# Designing a minibinder against a DF family (seleno)protein

The binder covers a surface made of a strand with an exposed backbone edge, the loops around it and one face of a helix, where greasy side chains lie beside arginines. That surface belongs to a DF family (seleno)protein from Actinomycetes, possibly one domain of it. All structures and outcomes here are model predictions, not experimental results.

Target sequence: MLIQVVYFEGCPNWQITHRRLLTALEATGHAGVTVDLVAVGSPEAAAAAGFAGSPTVLVDGRDLFPDAAPVTELACRVYRSPQGLSGSPSPEVLVAALNDLPTAV

Starting binder, 67 residues: SNLSDEEALAIVERIYDENGGTLYVSERDVEEFMSKYWTADEDDEDAYDRQFQKLLIFVLIKWLEQQ

The predicted pose of the binder on its target:
């Protein structure tokens, strides 16, 4: 399992997303899975990385939150959480999404 | 406009929902906000969410002033 946080340096929430993601991986039985941080600095890099706004969380190259449209412009992504709109998936949202991942057959 | 933070955030949430659960903040708007207002302490996780909500209010007010 390859997990990536694709981010634009100008959006500050990639740091909190990384911390939340590591905690959620432990809580969902994925302890020891590493998370790669992938910075994008151009529309071309964003398109190549599967960027859908910063931060984007990819699991094996697929957006963990698949309702997002691809975004080639450098922009901050808005997430919904139980507490309102945020610049990062909440811990609760990350746990739910990780638990919904298909298991290997 | 003299919107309270609560009123402004409710409007942003309506826009988010009307866009099918998608919304983005442009690099230009983030850069302007960060240069003037960002104060989140990296050790305070709740501060990130509070500051991002202030960013959303900032963007909404700019948009309203242009109408």
């Amino acid at each position: 399992m390859l997990i990536q946080v694709v981010y634009f340096e100008g959006c500050p929430n990639w740091q909190i997303t990384h911390r939340r993601l590591l905690t959620a991986l432990e809580a969902t039985g994925h302890a020891g899975v590493t998370v790669d941080l992938v910075a994008v600095g151009s529309p071309e890099a964003a398109a190549a990385a599967g960027f859908a706004g910063s931060p984007t969380v990819l699991v094996d190259g697929r957006d963990l939150f698949p309702d997002a449209a691809p975004v080639t412009e450098l922009a901050c992504r808005v997430y919904r959480s139980p507490q309102g709109l945020s610049g990062s998936p909440s811990p609760e949202v990350l746990v739910a999404a990780l638990n919904d991942l298909p298991t290997a057959v | 406009s003299n919107l309270s933070d609560e009123e402004a955030l409710a409007i942003v949430e309506r826009i988010y929902d009307e866009n099918g659960g998608t919304l983005y903040v442009s690099e230009r708007d983030v850069e302007e906000f960060m240069s003037k207002y960002w104060t989140a302490d990296e050790d305070d996780e709740d501060a990130y969410d509070r500051q991002f909500q202030k960013l959303l209010i900032f963007v909404l007010i700019k948009w309203l002033e242009q109408q």

The binder's short strand and the loop before it pair with target C76 and V78. Its first helix lies against target V78, R80 and L85, and its third reaches target I16, R19 and R20. Every mutation is in the binder and is compared with the parent sequence, the best design up to that step.

## Step 1: E27->P and D49->T

If E27->P and D49->T were the only differences from the parent sequence, would binding remain the same?

Prediction: No, it would decrease, so neither is kept. In the second helix, proline still touches target F8 and L74 and adds C11 and A75, but loses glutamate's backbone hydrogen bond with L74; proline has no amide hydrogen to donate. In the third helix, threonine gives up a salt bridge to target R20 and a hydrogen bond to S86, resting against Q83 instead. Either loss could be responsible.

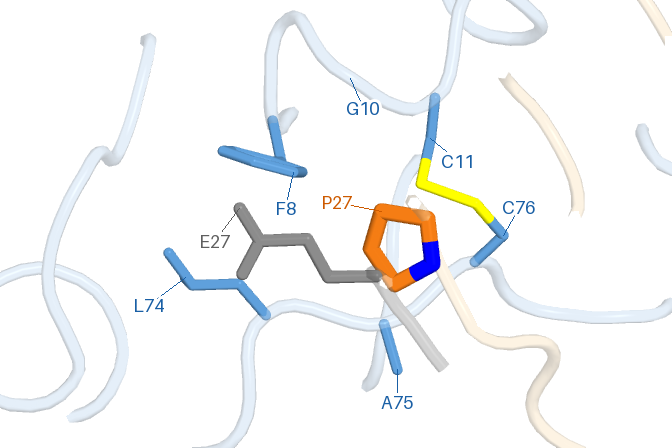
E27->P beside target F8, C11, L74 and A75, with the old side chain gray, the new one orange and the target's residues blue. In every panel, a dashed line is a polar contact in that particular model; a bond that most other predictions lack is treated as absent in the text.

## Step 2: Y16->L and E45->S

Would Y16->L with E45->S count as affinity maturation?

Prediction: No, affinity stays flat, and the parent stands. Tyrosine in the first helix spans target V78, R80 and L85, whereas leucine reaches only R80. Serine in the third helix trades contact with target I16 and a salt bridge to R19 for a hydrogen bond to R20. The thinner contacts do not explain the unchanged outcome.

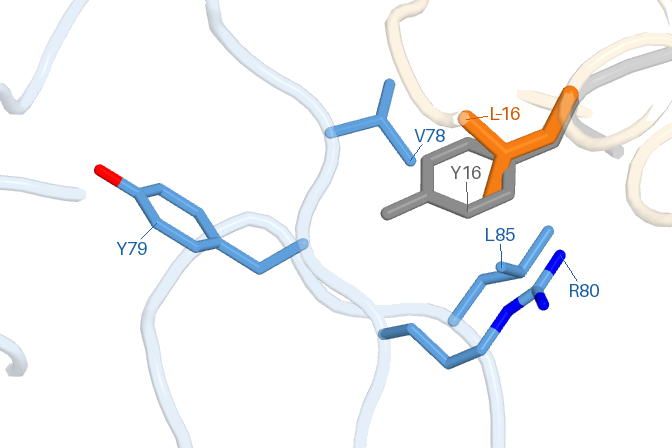
Y16->L with target V78, R80 and L85.

## Step 3: E13->Q and L23->M

Do E13->Q and L23->M make the binder bind the target better?

Prediction: No, binding stays about the same, and both are dropped. Glutamine in the first helix still touches target L85 but lacks the charge for a salt bridge with R80. Binder D17 retains its own bridge to that arginine, which may soften the loss. Methionine, greasy like leucine, preserves the loop's side-chain contact and backbone hydrogen bond with target V78.

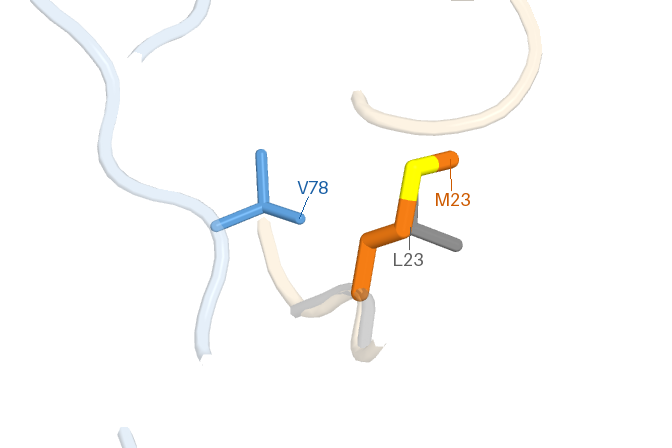
L23->M next to target V78.

## Step 4: Y16->F and E45->D

Does the variant with Y16->F and E45->D lose or gain affinity relative to the parent sequence?

Prediction: It gains affinity, and both mutations are carried forward. Phenylalanine covers target V78, R80 and L85 as tyrosine does, without a hydroxyl that may be costly to shield from water. The shorter aspartate retains target I16 and R19 and adds a salt bridge to R20. Binder F52 also picks up target N13. Either mutation could supply the gain.

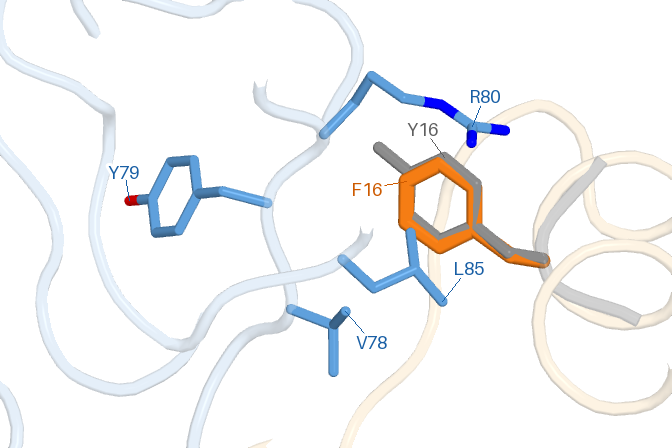
Y16->F with target V78, R80 and L85.

## Step 5: E13->F

With E13->F as the only difference, would binding remain the same?

Prediction: Yes, it would, so E13 stays. The salt bridge to target R80 disappears, and the ring lies against R80 and L85. Arginine offers a flat face and a hydrocarbon stem as well as a charge, so one kind of contact plausibly substitutes for the other.

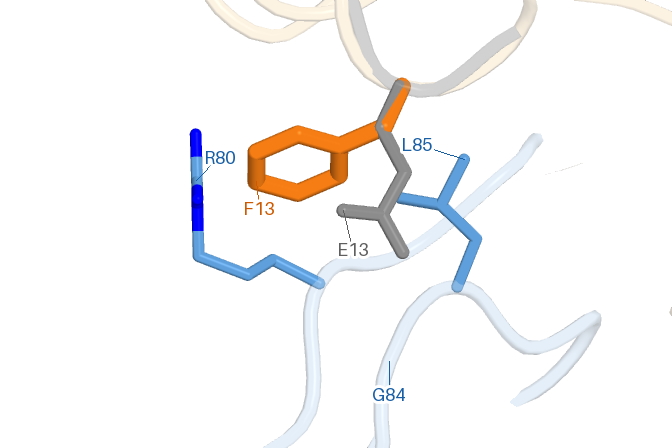
E13->F near target R80, G84 and L85.

## Step 6: F16->Y and L23->H

Is F16->Y with L23->H an affinity-maturing change?

Prediction: No, it erodes affinity and is discarded. Tyrosine meets the same target V78, R80 and L85, and histidine retains both the contact and the backbone bond with V78. Binder Y24 even gains a hydrogen bond to the backbone of target A69. The contacts show no loss, but both mutations bring polar atoms near a greasy patch, a possible cause.

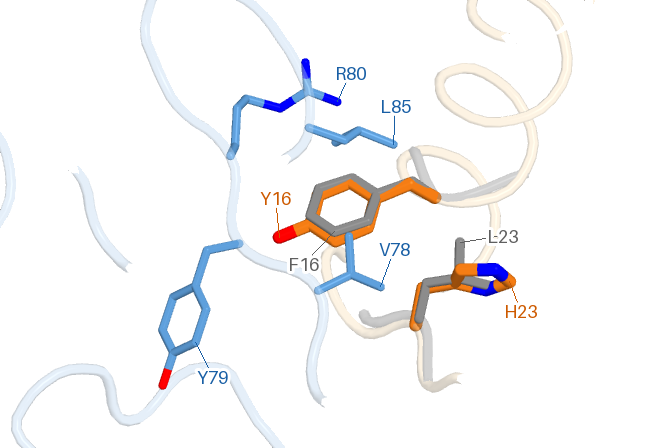
F16->Y and L23->H around target V78, R80 and L85.

## Step 7: R28->E and D43->G

Do R28->E and D43->G improve binding?

Prediction: No, binding is about the same, and the parent is retained. Position 28, in the second helix, has no lasting contact with the target whichever charge it carries. Loop position 43 only grazes target R19 as either aspartate or glycine. Neither seems to have much to lose in this parent.

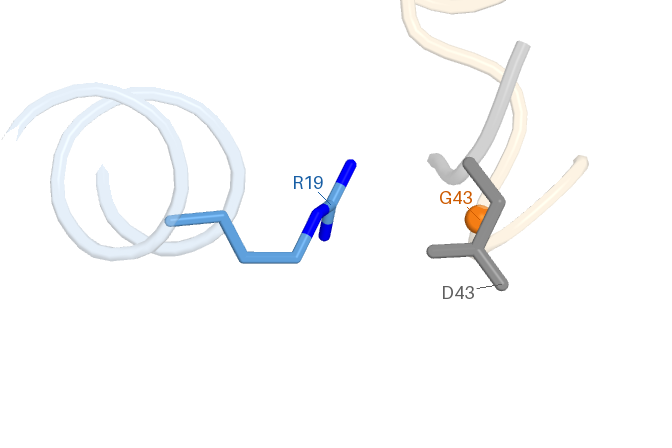
D43->G near target R19.

## Step 8: E13->F and F16->V

Is affinity lost or gained with E13->F and F16->V?

Prediction: A great deal is lost, and the pair is rejected. Both new side chains touch only target L85, so both positions let go of R80, and position 16 also leaves V78. Since E13->F alone is neutral in this parent, valine is the likely culprit, at least in this pairing. It is shorter than leucine or an aromatic ring and less comfortable in a helix.

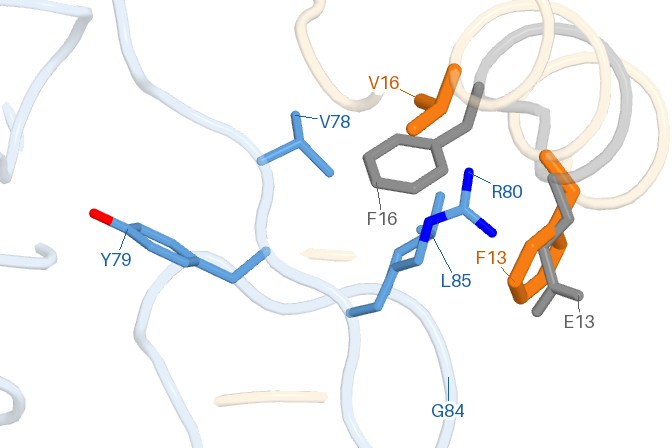
E13->F and F16->V with target V78, R80 and L85.

## Step 9: Y24->H

If only Y24->H were changed, would binding hold steady?

Prediction: Yes, it would, and Y24 remains. On the binder's strand, tyrosine lies against target G53, V71 and R77. Histidine retains V71 and R77, exchanges G53 for A75 and hydrogen-bonds to the backbone of A52. The smaller, polar ring appears to make an even trade.

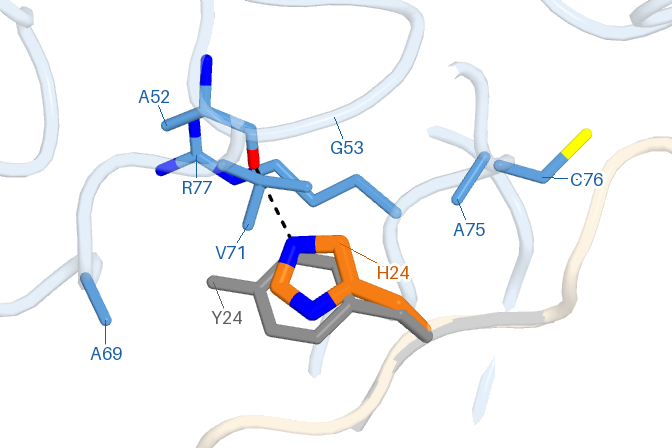
Y24->H among target A52, G53, V71, A75 and R77.

## Step 10: Y24->T

Would Y24->T mature affinity?

Prediction: No, affinity stays flat, so the parent is unchanged. Threonine leaves target G53 and R77 and settles against V71, A75 and C76. Its branched side chain suits a strand, and the neighboring backbone bonds survive, which suggests that no ring is needed here.

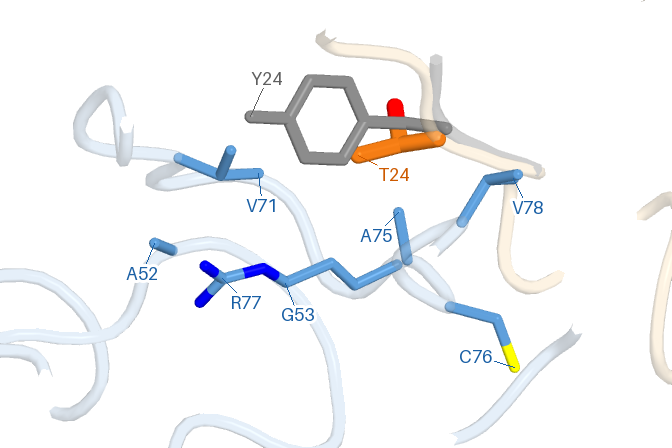
Y24->T among target G53, V71, A75, C76 and R77.

## Step 11: F16->Y and Q53->S

Does the binder bind better with F16->Y and Q53->S?

Prediction: No, it binds worse, and neither is adopted. Tyrosine again matches phenylalanine's contacts. In the third helix, serine seems too short to make glutamine's hydrogen bond to the backbone of target L85, and merely brushes that residue. Both returns to tyrosine accompany a decline, hinting that phenylalanine is preferred, though neither tests it alone.

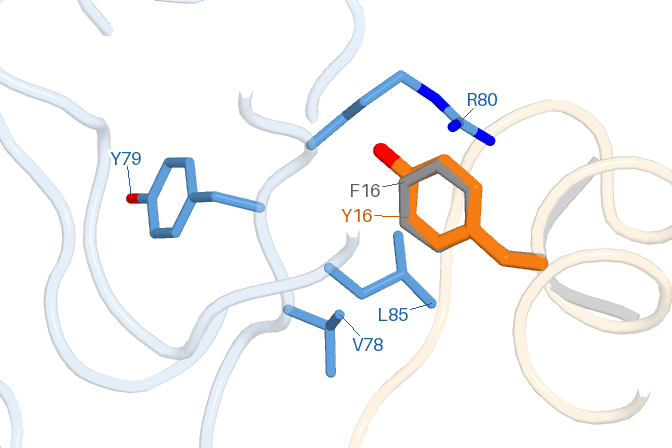
F16->Y with target V78, R80 and L85.

## Step 12: Y48->V

Does the Y48->V variant lose or gain affinity?

Prediction: It gains affinity and becomes the parent sequence. Tyrosine in the third helix hydrogen-bonds to target N13 and touches I16, while valine retains only I16. Binder D45 also loses its bridge to target R20. However, binder F52 now reaches target C76, and binder L56 reaches target V78. Removing the bulky ring may let this helix seat better against the target's strand.

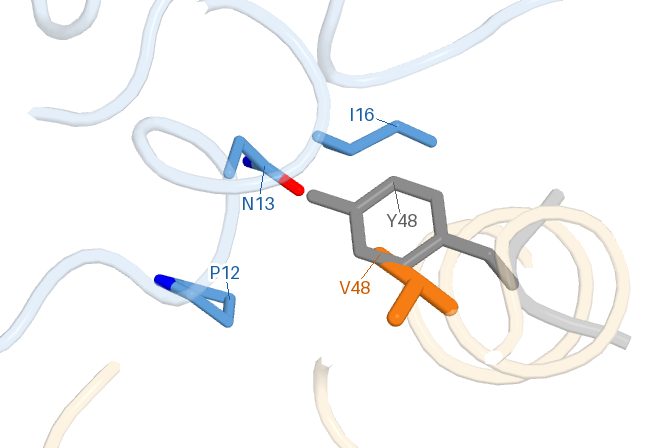
Y48->V beside target P12, N13 and I16.

## Step 13: E13->F and T22->K

Would binding remain the same with just E13->F and T22->K?

Prediction: Yes, it would, and neither is carried forward. Phenylalanine again replaces the salt bridge to target R80 with ring contact. In the loop before the strand, threonine only skims target D67, whereas lysine hydrogen-bonds to its backbone and touches A69. Such peripheral contacts may add little because water competes for them.

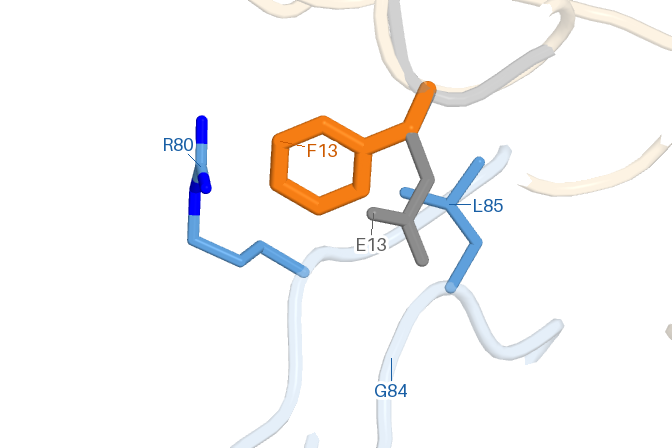
E13->F near target R80, G84 and L85.

## Step 14: L23->P and Q53->W

Would L23->P with Q53->W be considered affinity-maturing?

Prediction: No, it erodes affinity severely and is discarded. Proline retains the contact and backbone bond with target V78, but tryptophan loses the bond to L85 and finds no stable partner. Binder F16 slips off target R80, and binder Y24 moves from target G53 and V71 toward A75. A stiffened loop, an oversized side chain or both may distort the fit.

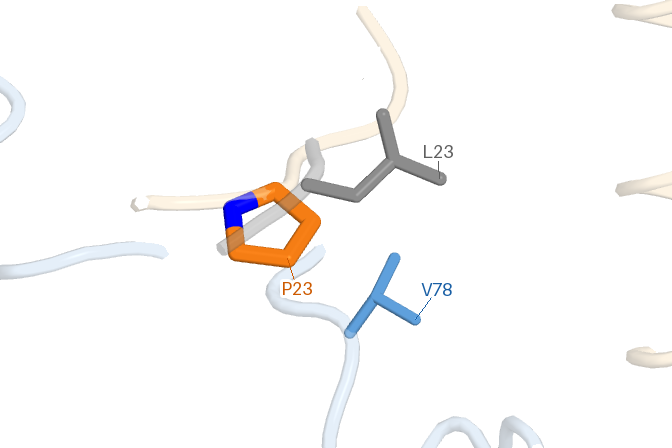
L23->P next to target V78.

## Step 15: D43->R and F52->R

Do D43->R and F52->R strengthen binding?

Prediction: No, binding is far worse, and the parent stands. Beforehand, D43 grazes target R19, while F52 in the third helix nestles among target N13, C76, V78, S86 and G87. The variant has no reliably placed complex, so its contacts are unknown. Putting a charge in F52's pocket is the likelier problem, though repulsion between binder R43 and target R19 could contribute.

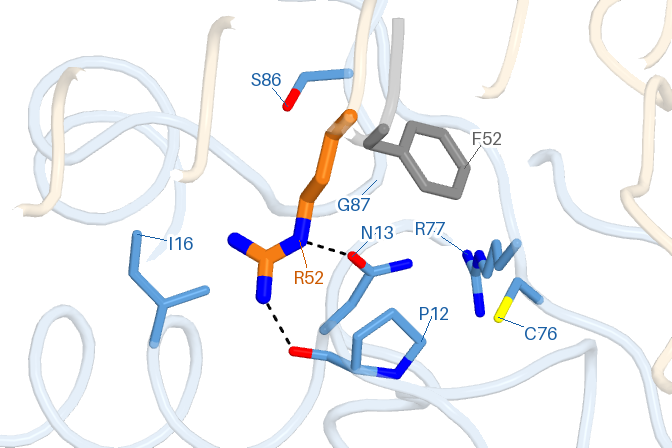
F52->R with target N13, C76, S86 and G87.

## Step 16: V12->I and D49->H

Do V12->I and D49->H lose or gain affinity?

Prediction: Neither gain nor loss, so the parent is retained. Isoleucine in the first helix touches target L85 just as valine does. Histidine surrenders the bonds to target R20 and S86, but hydrogen-bonds to the backbone of Q83 and leans on Q83 and S86. This may offset those losses and binder V48's separation from target I16.

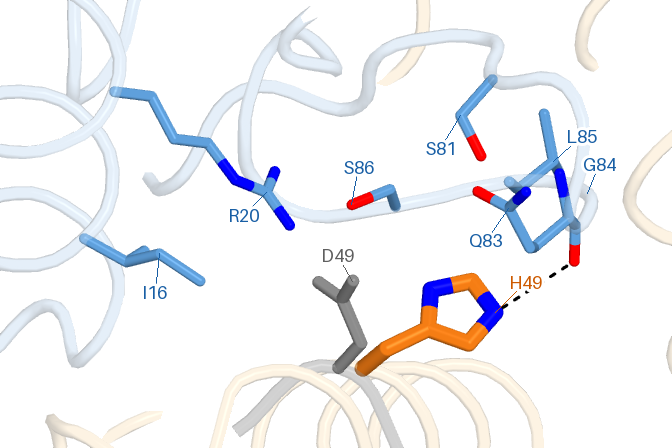
D49->H near target R20, Q83 and S86.

## Step 17: E18->A and E42->P

If E18->A and E42->P were the only differences, would binding remain the same?

Prediction: No, it would increase, and both are kept. Position 18 makes no sustained target contact before or after, though alanine suits its helix. Proline loses a hydrogen bond to target Q15 but still touches it and preserves the backbone bond to R19. Binder D43 gains a salt bridge to target R19, and D45 regains one to R20. Proline may hold the loop in a shape that presents these acids, but the credit cannot be divided.

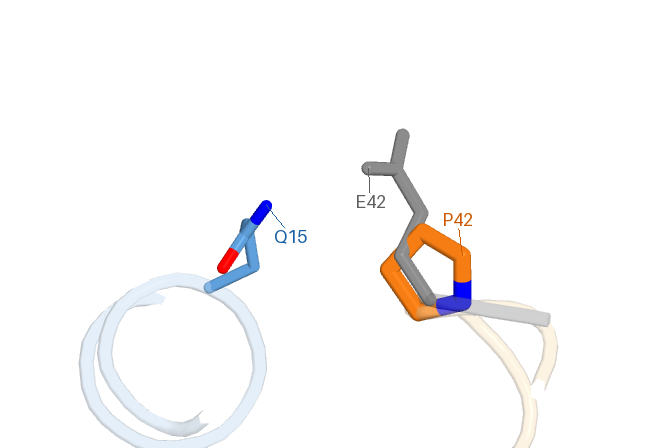
E42->P beside target Q15.

## Which design is best overall?

The step 17 design carries Y16->F, E18->A, E42->P, E45->D and Y48->V. It is predicted to bind far better than the starting binder, with a confidently modelled interface.

Final sequence: SNLSDEEALAIVERIFDANGGTLYVSERDVEEFMSKYWTADPDDDDAVDRQFQKLLIFVLIKWLEQQ

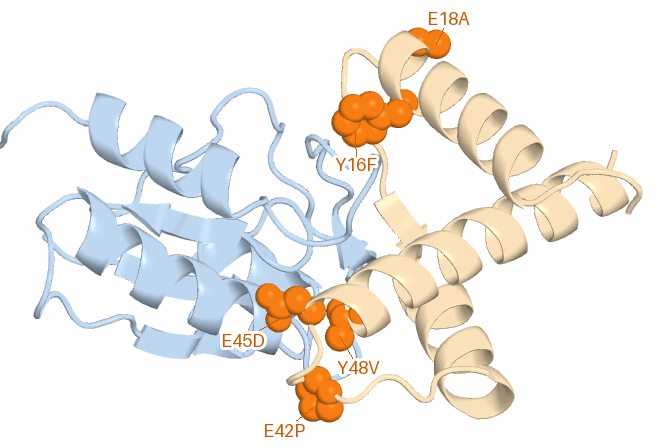
The whole final complex, with the target pale blue, the binder pale orange and the side chains that differ from the start as orange spheres.

## What does this target want from a binder?

The predictions favor hydrophobic cover over target C76, V78 and L85, supplied by binder F16, L23, F52 and L56. Backbone bonds from binder positions 23, 25 and 27 to target V78, C76 and L74 align the chains, and binder Q53 reaches the backbone of target L85. Small, nonpolar valine is favored over tyrosine at binder position 48.

Around this core, the favored design presents acids to the target's arginines: binder D43, D45 and D49 to R19 and R20, and binder E13 and D17 to R80. Individual bridges can be traded away, and binder positions 13 and 24 accept varied side chains.

The predictions argue most strongly against valine at binder position 16, arginines at 43 and 52, and proline at 23 with tryptophan at 53. They also disfavor proline at 27 with threonine at 49, and a return to tyrosine at 16 with histidine at 23 or serine at 53. All these warnings come from paired mutations, so individual blame remains an inference.